# Substitutions in a minibinder against a DUF559 domain-containing protein

Target, a DUF559 domain-containing protein: MNAQKNNDITKHRSGATAKARHLRQEETEAEYKLWSELRNRLLNGYKFTRQVPLGPYVADFVCREKSLVIELDGAQHSGSLSDIVRTRWLNQNGYSVLRFWNDEILRERRAVLDTILAVLSGEISARCDAARFSPAGVFANTKEVTRS

Starting minibinder, 77 residues: SVPAAYEELKRKLPLLGLEEFKAEAKGLLEEIRRAMQRAKGEGSEAGQPPASRYFHRVQTLLRMAREKAAREAQQQQ

Here is the predicted structure of the unmutated complex.
Amino acid sequence: MNAQKNNDITKHRSGATAKARHLRQEETEAEYKLWSELRNRLLNGYKFTRQVPLGPYVADFVCREKSLVIELDGAQHSGSLSDIVRTRWLNQNGYSVLRFWNDEILRERRAVLDTILAVLSGEISARCDAARFSPAGVFANTKEVTRS
Amino acid sequence: SVPAAYEELKRKLPLLGLEEFKAEAKGLLEEIRRAMQRAKGEGSEAGQPPASRYFHRVQTLLRMAREKAAREAQQQQ
């Protein structure tokens, strides 16, 4: 039996397999703990799906009803150019993005869930750096100088 | 001052009705946003970004306030 043929593994970006394995201990625990709270509509009836292909990316969690992507970050992802490009693409393609540090999931899980609910309910709807939330729409890299 | 304002807000949870609590929480959330903006300009190597931790904790207090109000409304039926 070949488990890779029986699930979404064929949709993974396989070129990152060795790097994904190296990072796996921290991200796997945080991802697993958050999934245990999101699966089966456990968070106020919202449906989440994990490991969702969206264009060139695989999103950690998606609530399609609200067009919300949740992304989990380890310390090595802080401020990287690839994270900025990824978020901009998602925003431009109709997805809002909410990011959490793995440490927040591991240490503040209930508080994290309440922030997710605030986004889902629309109580948090504008760009909010304190929540690490970027709403869907044109990614605002605002220029005060004209585009010439 | 964000930690002190958070403890004051938490202390008010059993004392305020839902709308009053939300108004107090909104003020703290704005203070947290300003603190995050200042930390961004200073670089964050010296400390964790504590404002995001408090942001999430305030969302928990808001949920607790909503649950308290819902219980009180049901008990009056």
């Amino acid at each position: 039996m070949n488990a890779q043929k029986n699930n979404d593994i064929t949709k993974h970006r396989s070129g990152a397999t060795a790097k994904a394995r190296h990072l796996r201990q921290e991200e796997t625990e945080a991802e697993y703990k958050l999934w245990s709270e999101l699966r089966n509509r456990l968070l106020n009836g919202y449906k989440f799906t994990r490991q969702v292909p969206l264009g060139p990316y695989v999103a950690d969690f998606v609530c399609r009803e609200k067009s919300l992507v949740i992304e989990l970050d380890g310390a090595q992802h802080s401020g990287s150019l690839s994270d900025i490009v990824r978020t901009r693409w998602l925003n431009q393609n109709g997805y809002s993005v909410l990011r959490f540090w793995n440490d927040e999931i591991l240490r503040e899980r209930r508080a994290v869930l309440d922030t997710i609910l605030a986004v889902l309910s629309g109580e948090i709807s504008a760009r909010c750096d304190a929540a690490r939330f970027s709403p869907a729409g044109v990614f605002a890299n605002t220029k005060e100088v004209t585009r010439s | 001052s964000v930690p002190a304002a958070y403890e004051e807000l938490k202390r008010k949870l059993p004392l305020l009705g839902l709308e009053e609590f939300k108004a107090e929480a909104k003020g703290l959330l704005e203070e947290i946003r300003r603190a995050m903006q200042r930390a961004k300009g200073e670089g964050s190597e010296a400390g964790q970004p504590p404002a995001s931790r408090y942001f999430h904790r305030v969302q928990t207090l808001l949920r607790m306030a909503r649950e308290k109000a819902a219980r009180e409304a049901q008990q009056q039926q």

All structures and binding changes described here were computed from predicted interfaces, and none was measured.

## R53Q

With R53Q, the complex was predicted to form less readily than with the starting design, which remained the parent (the best design so far). Binder R53, in helix 3, made only glancing contact with target E104 and E108, and glutamine kept a marginal contact with E108 alone. The arginine's positive charge probably complemented this acidic patch even without a salt bridge.

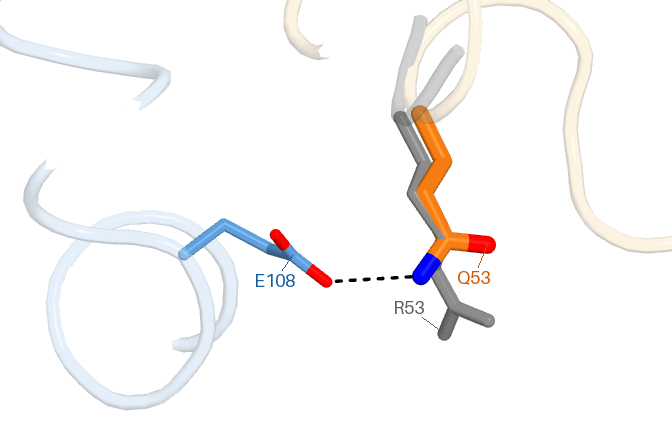
R53Q beside target E108, with the old side chain in gray, the new one in orange and the target in blue. Throughout, dashed lines are the polar contacts of just the one model drawn; a bond that most other predictions lack is treated as absent in the text.

## Q59A

Of the parent and the Q59A mutant, the better predicted binder was the parent, by a wide margin. Q59, in binder helix 3, had rested against target D114 and T115, whereas the mutant could not be placed reliably on the target. Alanine was presumably too short to maintain that fit.

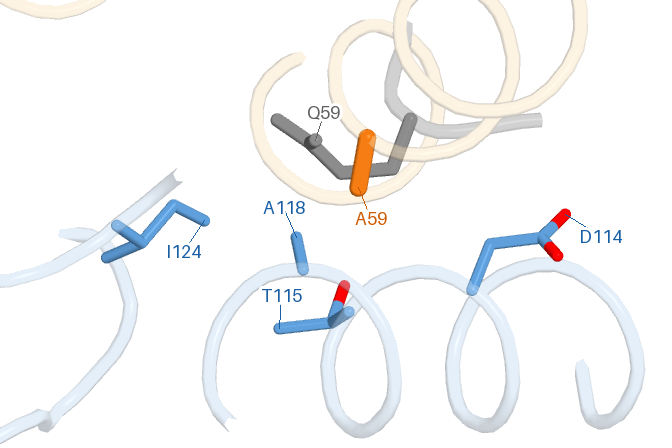
Q59A with target D114, T115, A118 and I124.

## R57N

R57N amounted to a downgrade in modelled binding. R57 of binder helix 3 had formed a salt bridge with target E108, while asparagine merely grazed target E108 and A111. The loss of this ion pair, which a short neutral amide cannot form, was the likely cost.

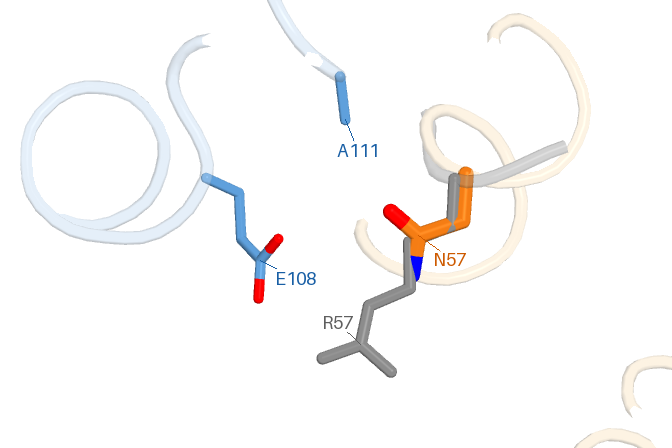
R57N with target E108 and A111.

## Q59L

Following Q59L, the complex showed severely impaired predicted binding. Leucine kept the contact with target T115 but exchanged target D114 for I124. Since both alanine and the roughly glutamine-sized leucine fared poorly, the position appeared to need the polar amide as well as bulk, and a new hydrophobic contact did not compensate.

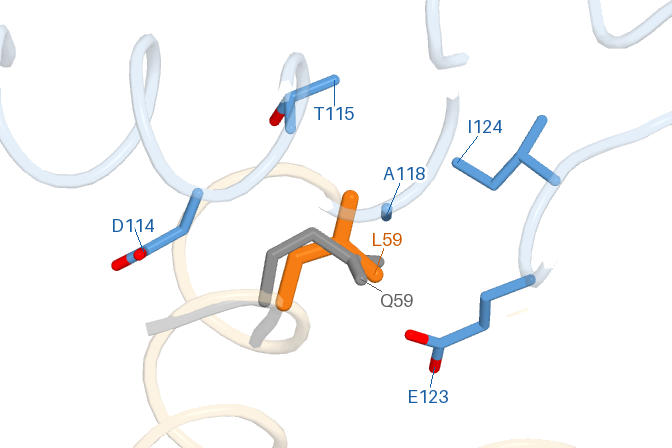
Q59L with target D114, T115, A118, E123 and I124.

## R63Q

If tested, R63Q was expected to come out far behind the parent. Binder R63, in helix 3, had lain against target D114 and formed a salt bridge with it. With glutamine, no dependable binding arrangement emerged, suggesting that a neutral polar group could not replace the positive charge facing this aspartate.

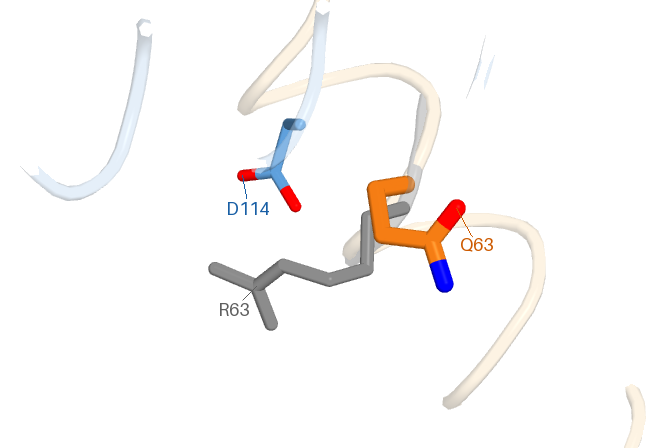
The R63Q mutant laid onto the parent's pose, with target D114.

## H56S

The H56S mutant was predicted to form the complex much less readily. H56, in binder helix 3, had nestled against target F100, A111 and T115 and hydrogen-bonded to T115. Serine preserved that bond and the A111 contact but lost the remaining packing, and binder S52 lost its hydrogen bond to target E104. The bond to T115 thus seemed insufficient without the ring to fill the site.

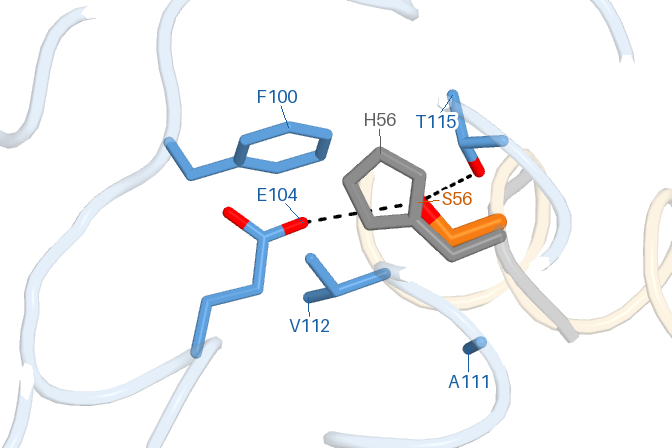
H56S with target F100, E104, A111, V112 and T115.

## R33E

Between the parent and R33E, the mutant was by far the better predicted binder, and it became the new parent. R33, in binder helix 2, had made no stable contact with the target. Glutamate lay against target D129 and hydrogen-bonded to the loop backbone at D129 and A130, although this put two negative charges close together. The gain could have come from these bonds, from removal of the arginine, or both; this comparison did not separate them.

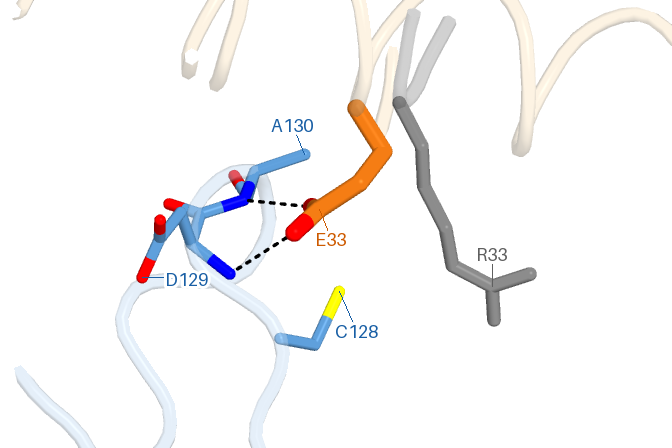
R33E with target C128, D129 and A130.

## Q37R

Q37R was a neutral substitution for computed binding and was not retained. Q37 of binder helix 2 had only brushed target D129, and arginine found no steady partner despite the nearby carboxylate. A new contact between binder H56 and target E104 brought no evident benefit.

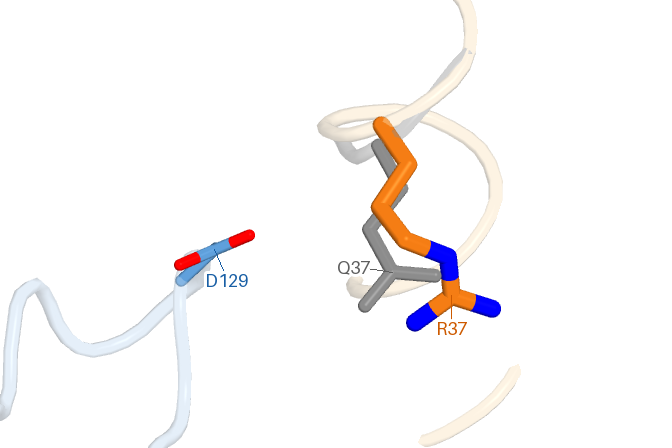
Q37R with target D129.

## P49R

After P49R, the complex showed improved predicted binding, and R33E/P49R became the parent. P49, in binder helix 3, had leaned on target W101. Arginine kept that contact, reached target A75 and formed a salt bridge with target D103, while binder R53 lost the bridge it had made to D103 in the R33E design.

Binder S52 also gained contact with target W101, as did binder Q37 and K40 with target D129. Arginine plausibly suited this site because its long side chain could cover the tryptophan while delivering a charge to the aspartate.

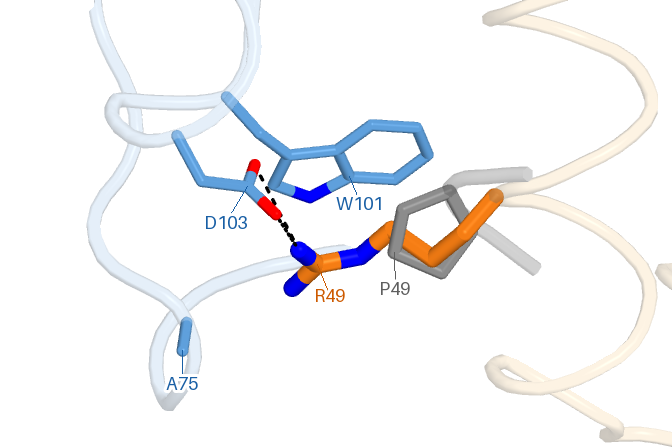
P49R with target A75, W101 and D103.

## M36A

In a test, M36A was expected to finish level with the parent, so methionine was kept. Both residues at this position in binder helix 2 contacted target D129 and A130, suggesting that most of the methionine side chain was dispensable. Binder S52 meanwhile traded its contact with target W101 for a hydrogen bond to the backbone of target A130.

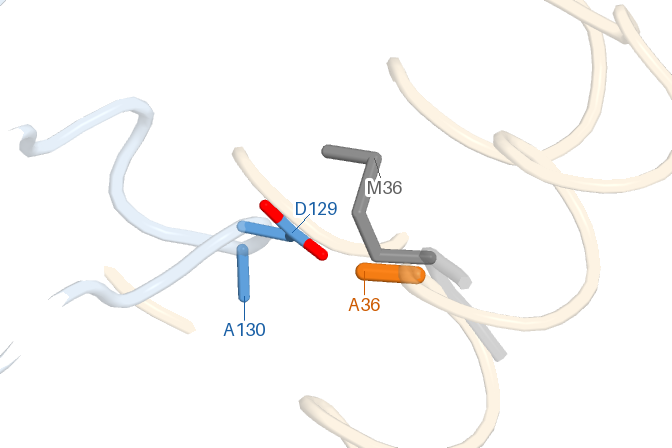
M36A with target D129 and A130.

## R63K

With R63K, the complex was predicted to form about as readily as before, and the parent was unchanged. Lysine still lay against target D114 and near the like-charged target R110, but the salt bridge was absent. Set beside the large loss with R63Q in the starting design, this implied that a positive charge near D114 mattered more than a particular bridge geometry.

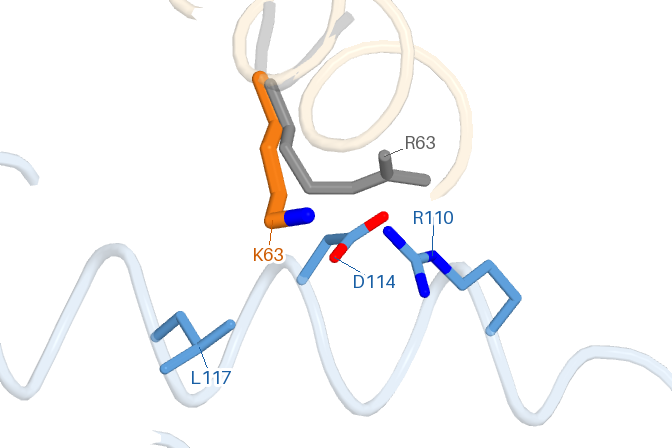
R63K with target R110, D114 and L117.

## H56P

Of the H56P mutant and its parent, the parent was much the stronger modelled binder. Its histidine hydrogen-bonded to target E104 as well as T115. Proline lost these bonds and the packing against target F100 and T115, leaving only A111. It has no polar side-chain group and may also have strained helix 3.

Elsewhere, binder E33 shifted its packing from target C128 to A130, and binder Q37 and K40 no longer rested on target D129. A contact from binder E45 to target S78 and a restored bridge from binder R53 to target D103 did not offset the losses.

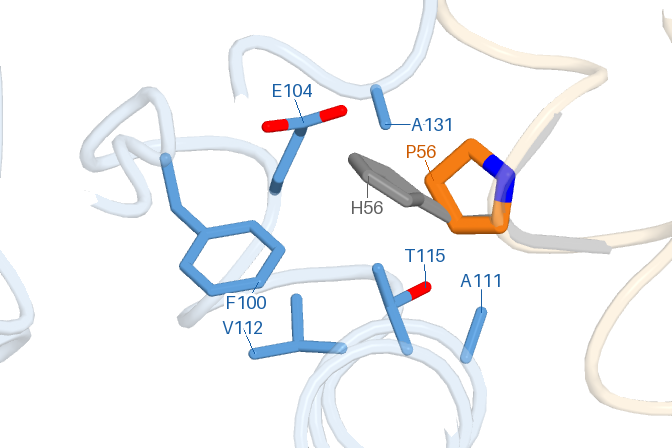
H56P with target F100, E104, A111, V112, T115 and A131.

## H56F

H56F represented a major downgrade in predicted binding. The binder shifted on the target, and phenylalanine met target E104, E108 and A111 without histidine's hydrogen bonds. Binder F55 lost contact with target I124 and C128, and binder R53 with target E108. Together with H56S and H56P, this suggested that the site required both a compact ring and hydrogen-bonding atoms, which histidine combines.

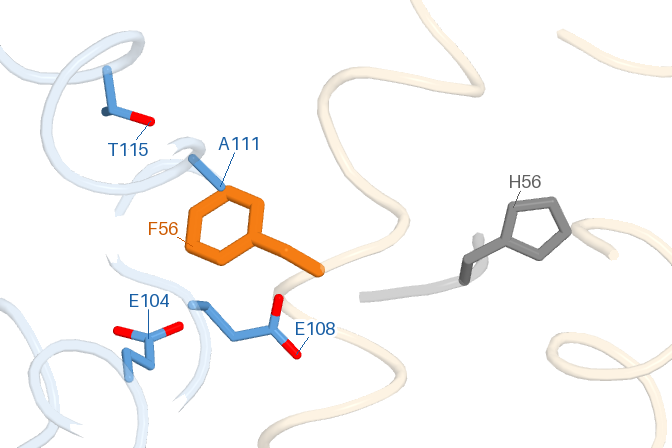
H56F with target E104, E108, A111 and T115, the parent laid onto the mutant's pose.

## R53E

Following R53E, computed binding was greatly impaired. Binder R53 had rested against target E108, and the mutant could not be positioned with confidence. Removing the charge with glutamine had been unfavorable and reversing it was more so, consistent with repulsion from the acidic patch around target E104 and E108.

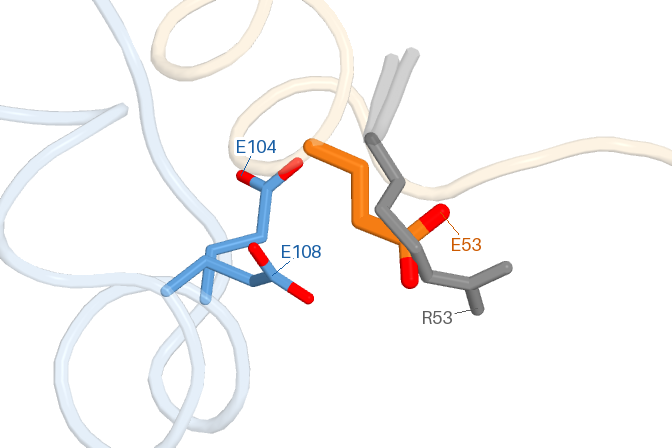
The R53E mutant laid onto the parent's pose, with target E104 and E108.

## T60R

T60R was expected to test about even with the parent and was not carried forward. T60, in binder helix 3, had hydrogen-bonded to target D114. Arginine formed a salt bridge there and contacted target R110 and A111. These gains may have been cancelled by the nearby positive charge of R110 and by loss of the hydrogen bond from binder H56 to target E104.

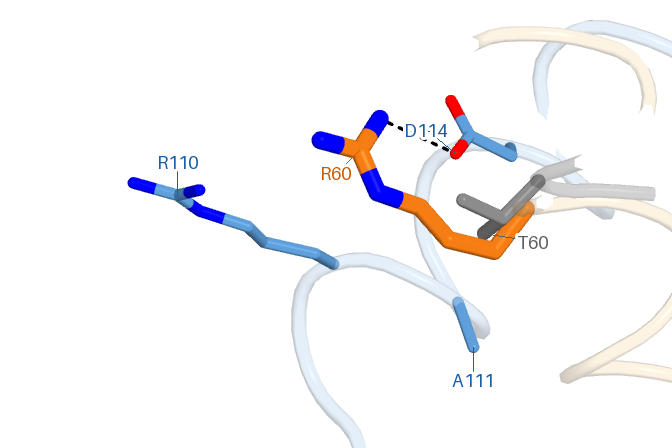
T60R with target R110, A111 and D114.

## F55I

A binder carrying F55I was predicted to form the complex far less readily. F55, in binder helix 3, had fitted against a largely nonpolar surface formed by target I124, C128, A130 and A131. The mutant yielded no trustworthy placement. Isoleucine is also hydrophobic, but its smaller, branched side chain probably could not cover this surface as the flat ring did.

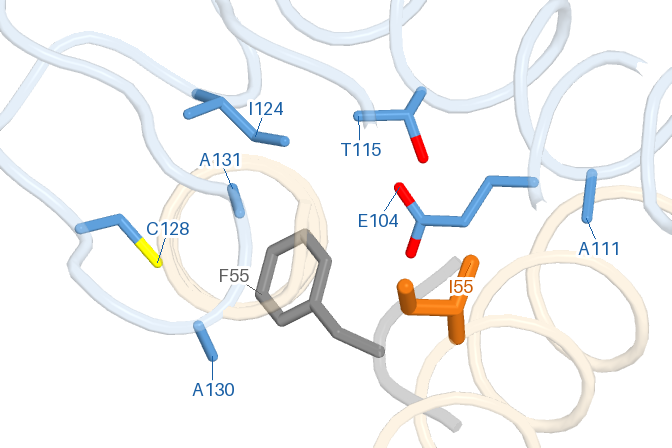
The F55I mutant laid onto the parent's pose, with target residues including I124, C128, A130 and A131.

## M36Y

Between M36Y and the parent, neither was the better predicted binder, and the parent stood. Tyrosine, like methionine, contacted target D129 and A130. Binder Q37 and S52 gained hydrogen bonds to this target loop, while binder E33, Q37 and K40 lost some packing against it. With alanine also tolerated, side-chain size appeared to matter little here.

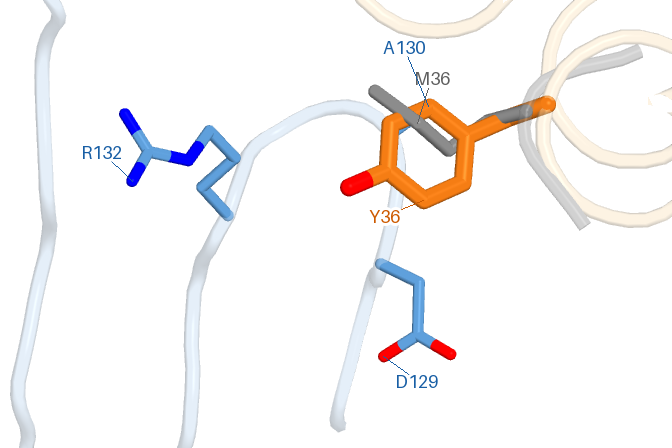
M36Y with target D129, A130 and R132.

## E33S

E33S counted as neutral for modelled binding, and glutamate was retained. Serine only skimmed target A130, giving up the backbone hydrogen bonds and the packing against target C128 and D129, but also avoiding the like charge beside D129. The contact from binder Q37 to target D129 and the hydrogen bond from binder H56 to target E104 disappeared too. The large gain from R33E may therefore have owed more to removing arginine than to glutamate's own contacts.

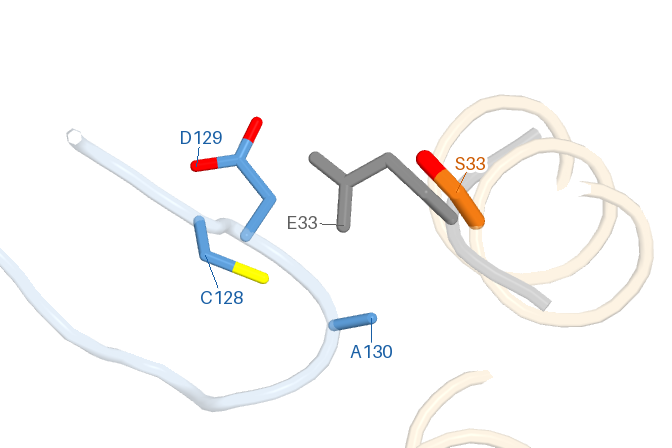
E33S with target C128, D129 and A130.

## S52E

After S52E, the complex showed sharply impaired predicted binding. S52, in binder helix 3, had sat against target W101 and hydrogen-bonded to target E104. Glutamate made no consistent contact, and the binder adopted a different pose. A longer, negatively charged side chain was probably both crowded and repelled beside E104.

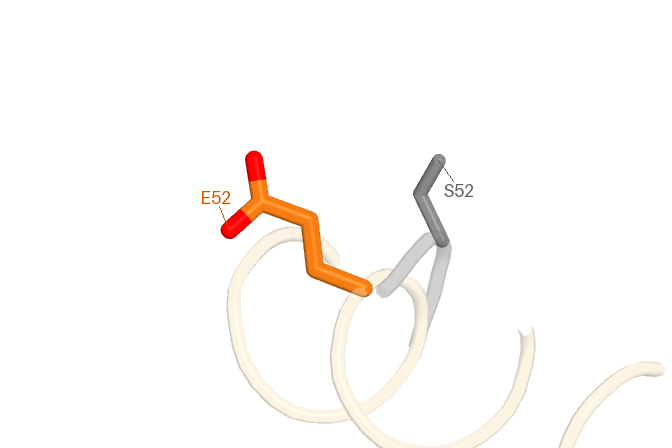
S52E with the parent laid onto the mutant's pose and no target residue close enough to be drawn.

## R33E/P49R

The best design of the series was R33E/P49R. It was predicted to bind far better than the starting design, and its interface was modelled with confidence.

Final sequence: SVPAAYEELKRKLPLLGLEEFKAEAKGLLEEIERAMQRAKGEGSEAGQRPASRYFHRVQTLLRMAREKAAREAQQQQ

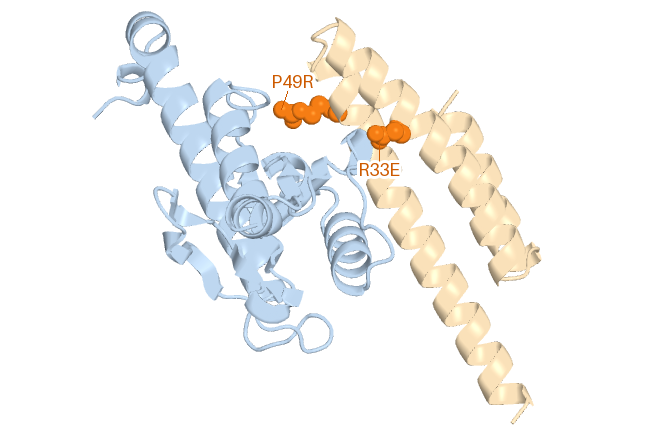
The whole final complex, with the target in pale blue, the binder in pale orange and the side chains introduced by R33E/P49R as orange spheres.

## What the predictions favored

Binder helix 3 carried the interface. The predictions favored phenylalanine at position 55 against target I124, C128, A130 and A131, histidine at 56 among target F100, A111 and T115, and glutamine at 59 beside target D114 and T115. A small hydrogen-bonding serine suited position 52, next to target E104. Every replacement tried at these positions caused a large predicted loss, even those of similar size or character.

Around this core, positive side chains were favored opposite the target's acidic residues: arginine at binder position 49 for target D103 and neighboring W101, arginines at 53 and 57 for target E108, and arginine or lysine at 63 for target D114. Binder K40 and R66 bridged to target D129 and E123, respectively, but were not varied. Positive charge did not help everywhere. Arginine added nothing at binder positions 37 and 60, and at 33, facing the target's C128–A130 loop, glutamate or serine was preferred. Binder position 36 accepted both small and large side chains.

The predictions argued chiefly against acidic residues at binder positions 52 and 53, neutral amides in place of R53, R57 or R63, arginine at 33, and disturbing the fit of F55, H56 or Q59.